# Editing a minibinder against an ArsR family regulator

Target, an ArsR family transcriptional regulator from Thermoplasmata (possibly a single domain): MDPIHISKVLTDEYTIKILTAASRKPVSAYDLCRMYDIPVLRCFNVVKELESLGLLKLEKQIPQTNGNMRKYYGSSIKTATITIENGKLRVKLDWLGRKSGTEESVDLTENKLEILDL

Starting binder, 92 residues: DDEEDEESSREYRERLIEELERILEILRRRFEKGKGREKKNEAKIEQAAALLEKAKRGDDPKEIWELLEDAIDVLFDLNEFFDEEEEEEDEQ

Backbone model:
Amino acid sequence: MDPIHISKVLTDEYTIKILTAASRKPVSAYDLCRMYDIPVLRCFNVVKELESLGLLKLEKQIPQTNGNMRKYYGSSIKTATITIENGKLRVKLDWLGRKSGTEESVDLTENKLEILDL
Amino acid sequence: DDEEDEESSREYRERLIEELERILEILRRRFEKGKGREKKNEAKIEQAAALLEKAKRGDDPKEIWELLEDAIDVLFDLNEFFDEEEEEEDEQ
């Protein structure tokens, strides 16, 4: 899990809205689009990306009278923390229903400056 | 129920219908282009079109919202299907 990529995703406006809604109760694409005025195709694609990253999970599917299944998604995470400190980017994820979280970090000063080149 | 809420809700419904019609057109073109030519996908395209036509002609806000909710379910499934199978960029 690349901490730069995940922090970029987590700070996206639509990601924040979707995860906030999905943290309260399972939500459908319809719920998300109506609740937050999210452009529909953007909502479809963000939900898909968050599911592929494991940040959303399909929690239930309810059959409809028209033969289709209505999919409801819940947040997989309880808490996400992004820290920039002492030249390091740190991303910490606390997963719902799990004791341990995931933490990834990258040293932003990995490519040292040449000022030590005297 | 509020007059202010109904006017805002009507405007939002109309904008949503237009957006769903654009998405339907995108998915219909993907269907015509290739792998999405299965009868189940054709049926879903027609189902979404019928739901949106009914929503445009409806009078009861609750009924219209139900139609739109169903249309979103169908379009979401179609979008997932084409995303999973379609990699037309490889033909470049």

The target site combined helical residues, including Y30, R34, V40, L41, F44 and K48, with strand residues such as N68, R70, K71 and Y73. Binder helix 3 supplied most of the contacts, helped by helix 1 and a little by helix 2. All structures and effects here came from computation, not from experiment.

Edits refer to binder residues. Each mutant was built on and compared with the working design, the best up to that point.

## 1. D70→Y + L75→F

In helix 3, D70 formed a salt bridge with target R70, and L75 rested against target F44. Predicted affinity decreased. The tyrosine met target Q64 and N66 and hydrogen-bonded to target T65, while the phenylalanine stayed on F44. Losing the salt bridge may have contributed, though the two edits were not separated.

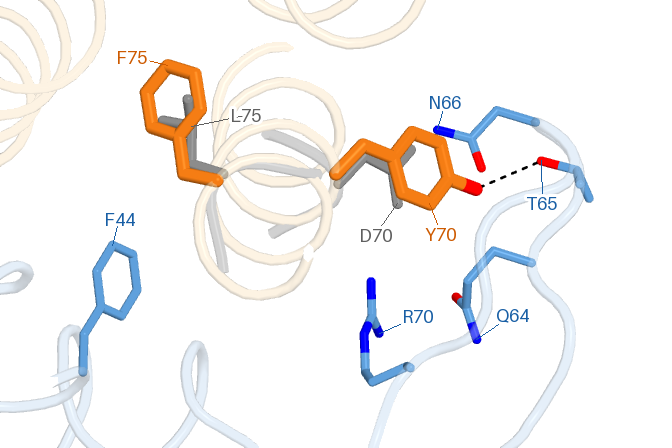
D70→Y + L75→F with target F44, Q64, T65, N66 and R70; old side chains are gray, new ones orange and target residues blue. Throughout, dashed lines are the polar contacts of just the one model drawn; the description keeps to bonds found in a majority of the models.

## 2. F76→Y

F76, in helix 3, lay against target A29, F44, V47 and Y73. The edit left predicted affinity about level. The tyrosine gained a hydrogen bond to target Y73 but lost contact with A29, changes that may have offset each other.

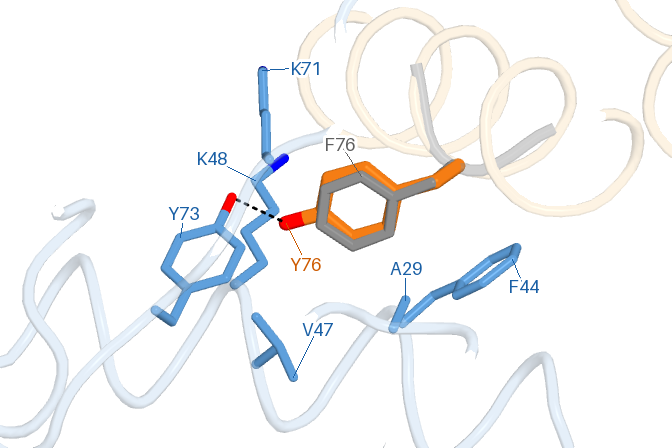
F76→Y with target A29, F44, V47 and Y73.

## 3. D73→Y + D77→L

These helix 3 aspartates paired with target R70 and K71, respectively. Predicted affinity hardly moved. Both salt bridges disappeared, the tyrosine met target N68, and the leucine found no stable partner. The binder also shifted, so new contacts, including a salt bridge from its E80 to target K48, may have compensated.

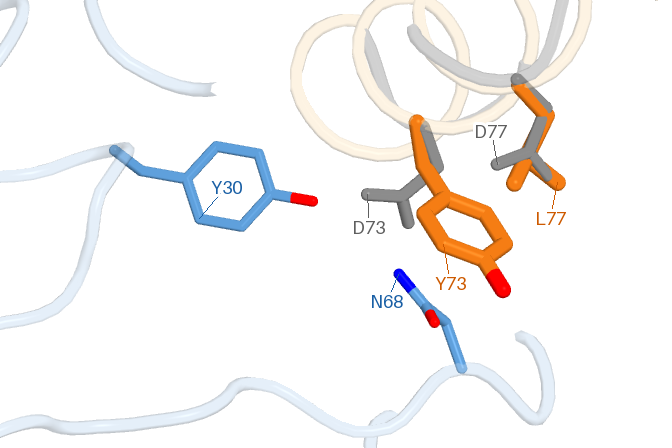
D73→Y + D77→L with target Y30 and N68, the old binder superimposed on the new pose.

## 4. L20→E + I72→L

L20 in helix 1 touched target V40, and I72 in helix 3 sat against target A29, Y30 and F44. This mutant's predicted affinity fell. The leucine at 72 kept those partners and added target C33 and V40, whereas the glutamate made no lasting contact. A charge beside nonpolar V40 was a plausible cause, but was not tested alone.

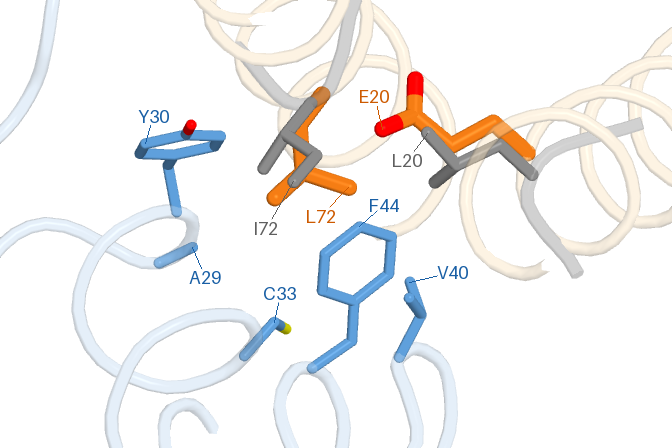
L20→E + I72→L with target A29, Y30, C33, V40 and F44.

## 5. V74→I + L75→I

In helix 3, V74 only grazed target N68, while L75 contacted target F44. There was no appreciable change in predicted affinity. The isoleucines lay against N68 and F44, respectively, and these conservative swaps probably left the packing much as it was.

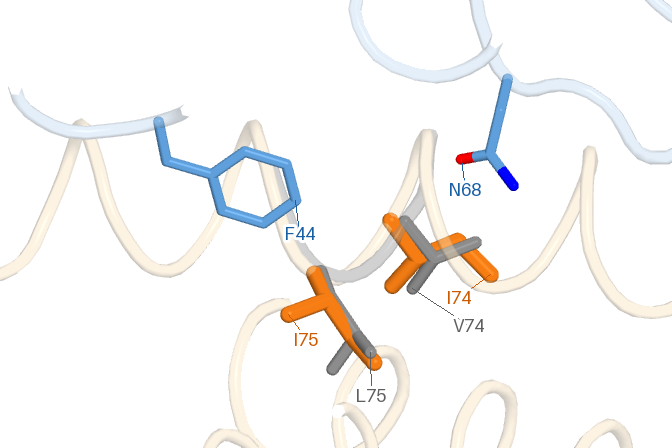
V74→I + L75→I with target F44 and N68.

## 6. L27→F

L27, in helix 1, had no consistent contact with the target. Predicted affinity increased, and this mutant became the working design. The phenylalanine reached target L41, probably covering nonpolar surface that the smaller leucine had left open.

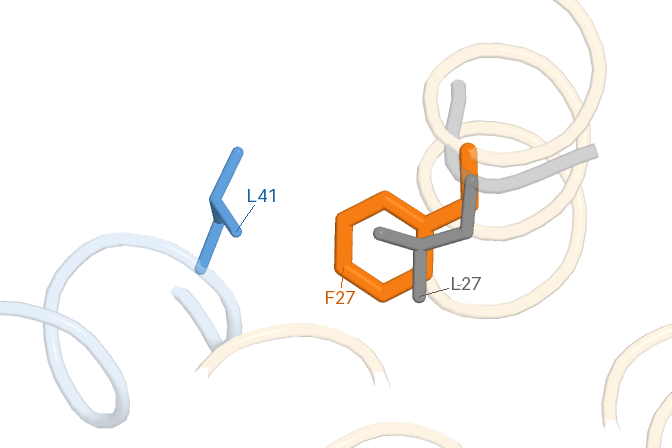
L27→F with target L41.

## 7. Y12→W + W65→T

Y12 in helix 1 touched target R34 and hydrogen-bonded to the backbone of target C33. W65 in helix 3 lay against target Y30 and R34. Together the edits raised predicted affinity, and both were carried forward. The new tryptophan now spanned Y30 and R34, while the threonine kept contact with Y30. The small residue may have made room for a better-placed ring from helix 1, but neither edit could be credited alone.

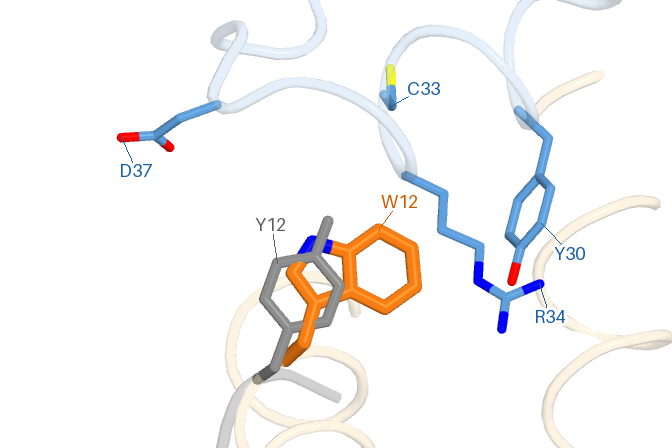
Y12→W with target Y30, C33, R34 and D37.

## 8. V74→G

V74 in helix 3 still only brushed target N68. Predicted affinity was essentially unchanged. The glycine was equally peripheral, although binder D70 and D73 picked up contacts around target N66 and N68. The side chain at 74 apparently contributed little.

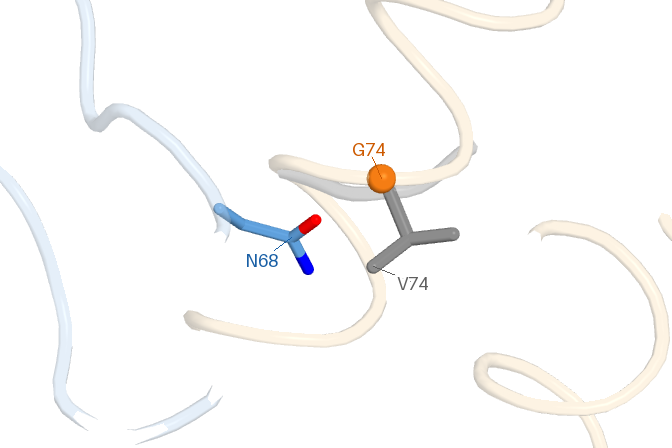
V74→G with target N68.

## 9. I72→R

I72 in helix 3 nestled among target A29, Y30 and F44. A large decrease in predicted affinity followed. The arginine still touched Y30 and F44 but lost A29, and binder T65 and E69 lost packing contacts nearby. A long, charged side chain was probably costly to bury in this mostly nonpolar patch.

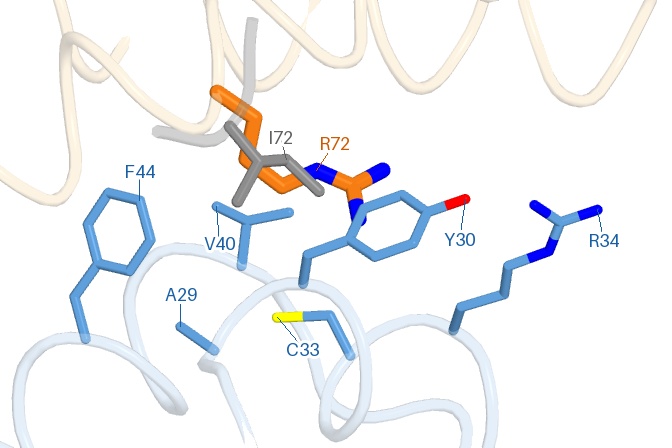
I72→R with target A29, Y30, V40 and F44.

## 10. I72→T + E80→A

I72 again started against target A29, Y30 and F44, while E80, further along helix 3, by now made only glancing contact with target K48. Predicted affinity held steady. The threonine kept all three partners, and the alanine remained marginal. The patch seemed to tolerate a small, uncharged residue branched like isoleucine.

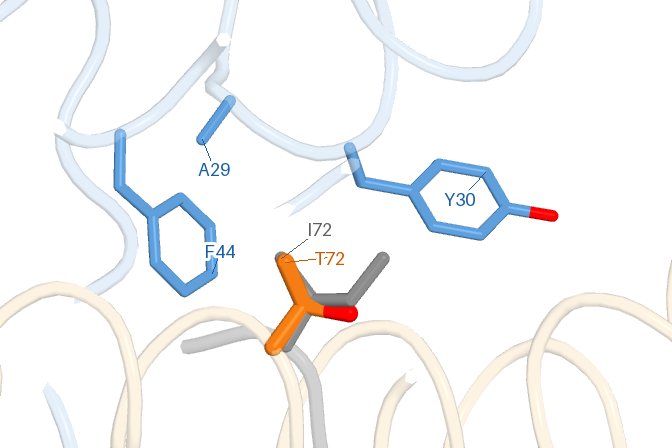
I72→T with target A29, Y30 and F44.

## 11. I72→M + F76→Q

These residues sat a turn apart in helix 3, with I72 against target A29, Y30 and F44, and F76 against target F44, V47 and Y73. Predicted affinity rose, making this the working design. The methionine added target V40 to the contacts at 72. The glutamine stayed on F44 and hydrogen-bonded to target Y73, and binder E80 regained a salt bridge with target K71.

The two flexible side chains may have fitted better around F44 as a pair. The hydrogen bond was an unlikely sole explanation, since tyrosine at 76 had also bonded to target Y73 without a predicted gain.

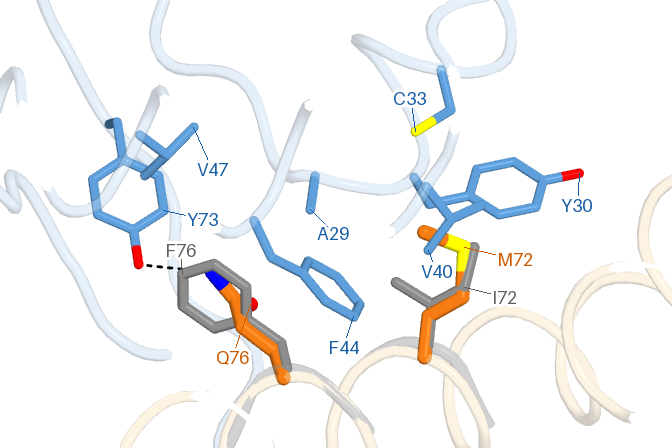
I72→M + F76→Q with target A29, Y30, V40, F44, V47 and Y73.

## 12. E69→Q + E80→S

In helix 3, E69 touched target Y30 and formed a salt bridge with target R70, but also lay near the like-charged target D31. E80 paired with target K71. The mutant roughly matched the working design in predicted affinity. Both salt bridges were lost, though the glutamine still contacted Y30 and R70. Relief from repulsion by D31 may have balanced the loss.

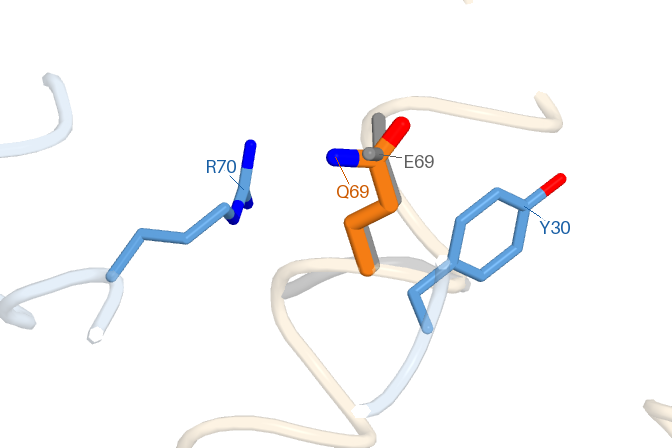
E69→Q with target Y30 and R70.

## 13. M72→L

M72 in helix 3 contacted target A29, Y30, V40 and F44. The swap made little difference to predicted affinity. Leucine kept all but A29, suggesting that methionine itself was not essential. This also pointed toward L20→E as the liability in mutant 4, although the surrounding binder had since changed.

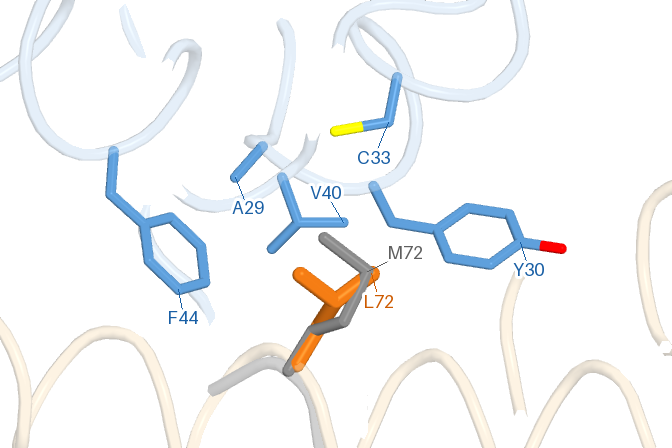
M72→L with target A29, Y30, V40 and F44.

## 14. F27→Y + E69→D

F27 in helix 1 rested on target L41, and E69 in helix 3 lay among target Y30, D31 and R70. The pair lowered predicted affinity. The aspartate kept its Y30 contact and R70 salt bridge, but the tyrosine only skimmed L41 and target F44. Its hydroxyl may have suited this nonpolar surface poorly, though a cost from the shorter acid could not be excluded.

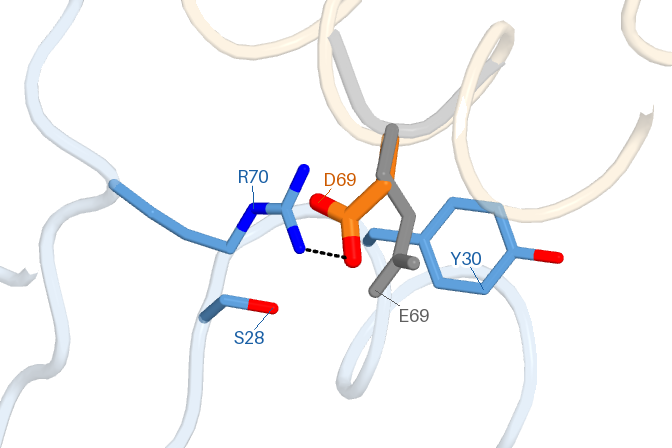
E69→D with target S28, Y30 and R70.

## 15. F31→Y + E80→S

F31 in helix 1 had no regular target partner, while E80 in helix 3 paired with target K71. Predicted affinity stayed about the same. Neither new residue held a contact with the target, again suggesting that the salt bridge from position 80 was dispensable.

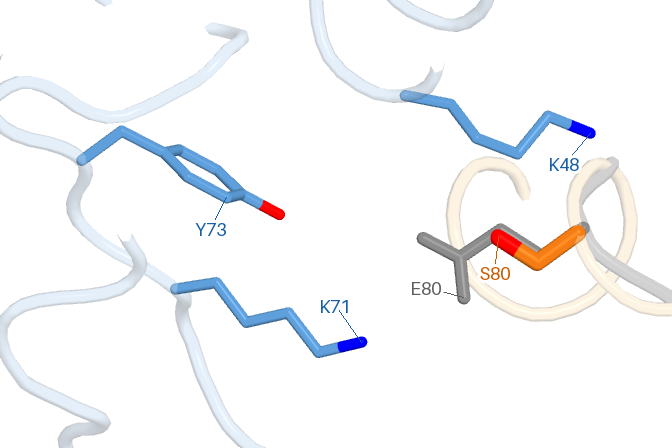
E80→S with target K48, K71 and Y73.

## 16. I45→L + E69→Q

I45 in helix 2 made no persistent target contact, and E69 in helix 3 touched target Y30 and R70, close to target D31. No clear change in predicted affinity resulted. The leucine stayed out of the interface, and the glutamine kept its packing without the charge. Binder E4 and E66 gained salt bridges while E80 and D83 lost theirs, perhaps an even trade.

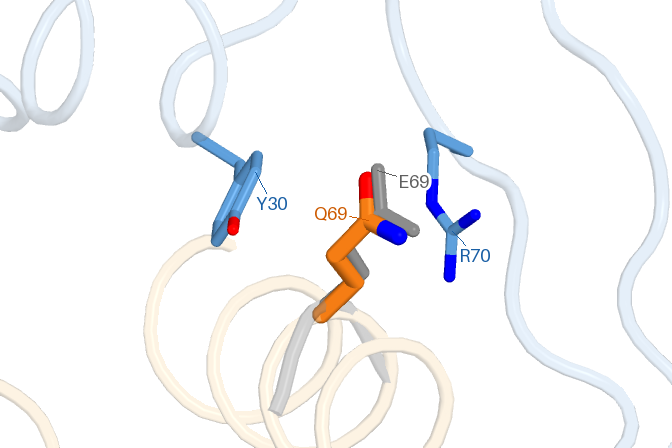
E69→Q with target Y30 and R70.

## The final design

The best design was mutant 11, carrying Y12→W + L27→F + W65→T + I72→M + F76→Q. Its predicted affinity was far higher than the starting binder's, and its interface was modelled with confidence.

Final sequence: DDEEDEESSREWRERLIEELERILEIFRRRFEKGKGREKKNEAKIEQAAALLEKAKRGDDPKEITELLEDAMDVLQDLNEFFDEEEEEEDEQ

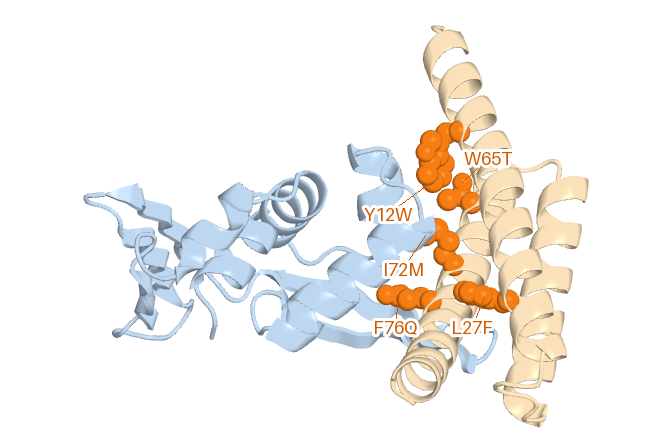
The whole final complex, with the target pale blue, the binder pale orange and side chains that differ from the start as orange spheres.

## What the target wanted

The predictions favored covering the target's largely nonpolar surface at A29, Y30, V40, L41 and F44. Binder position 72 sat at its center and needed an uncharged side chain, with methionine and leucine about equal in the final design. Binder L20, I23 and F27 covered target V40 and L41, with phenylalanine preferred over leucine at 27. Binder L75 and Q76 lay against target F44, and glutamine at 76 was favored in combination with methionine at 72. Near target Y30 and R34, tryptophan at 12 paired with threonine at 65 did best.

Binder acids faced target K48, R70 and K71, but the charges at 69 and 80 appeared optional, and position 74 tolerated both larger and smaller residues. The clearest thing to avoid was arginine at 72. The predictions also disfavored L20→E + I72→L, D70→Y + L75→F and F27→Y + E69→D, although the blame within each pair remained uncertain.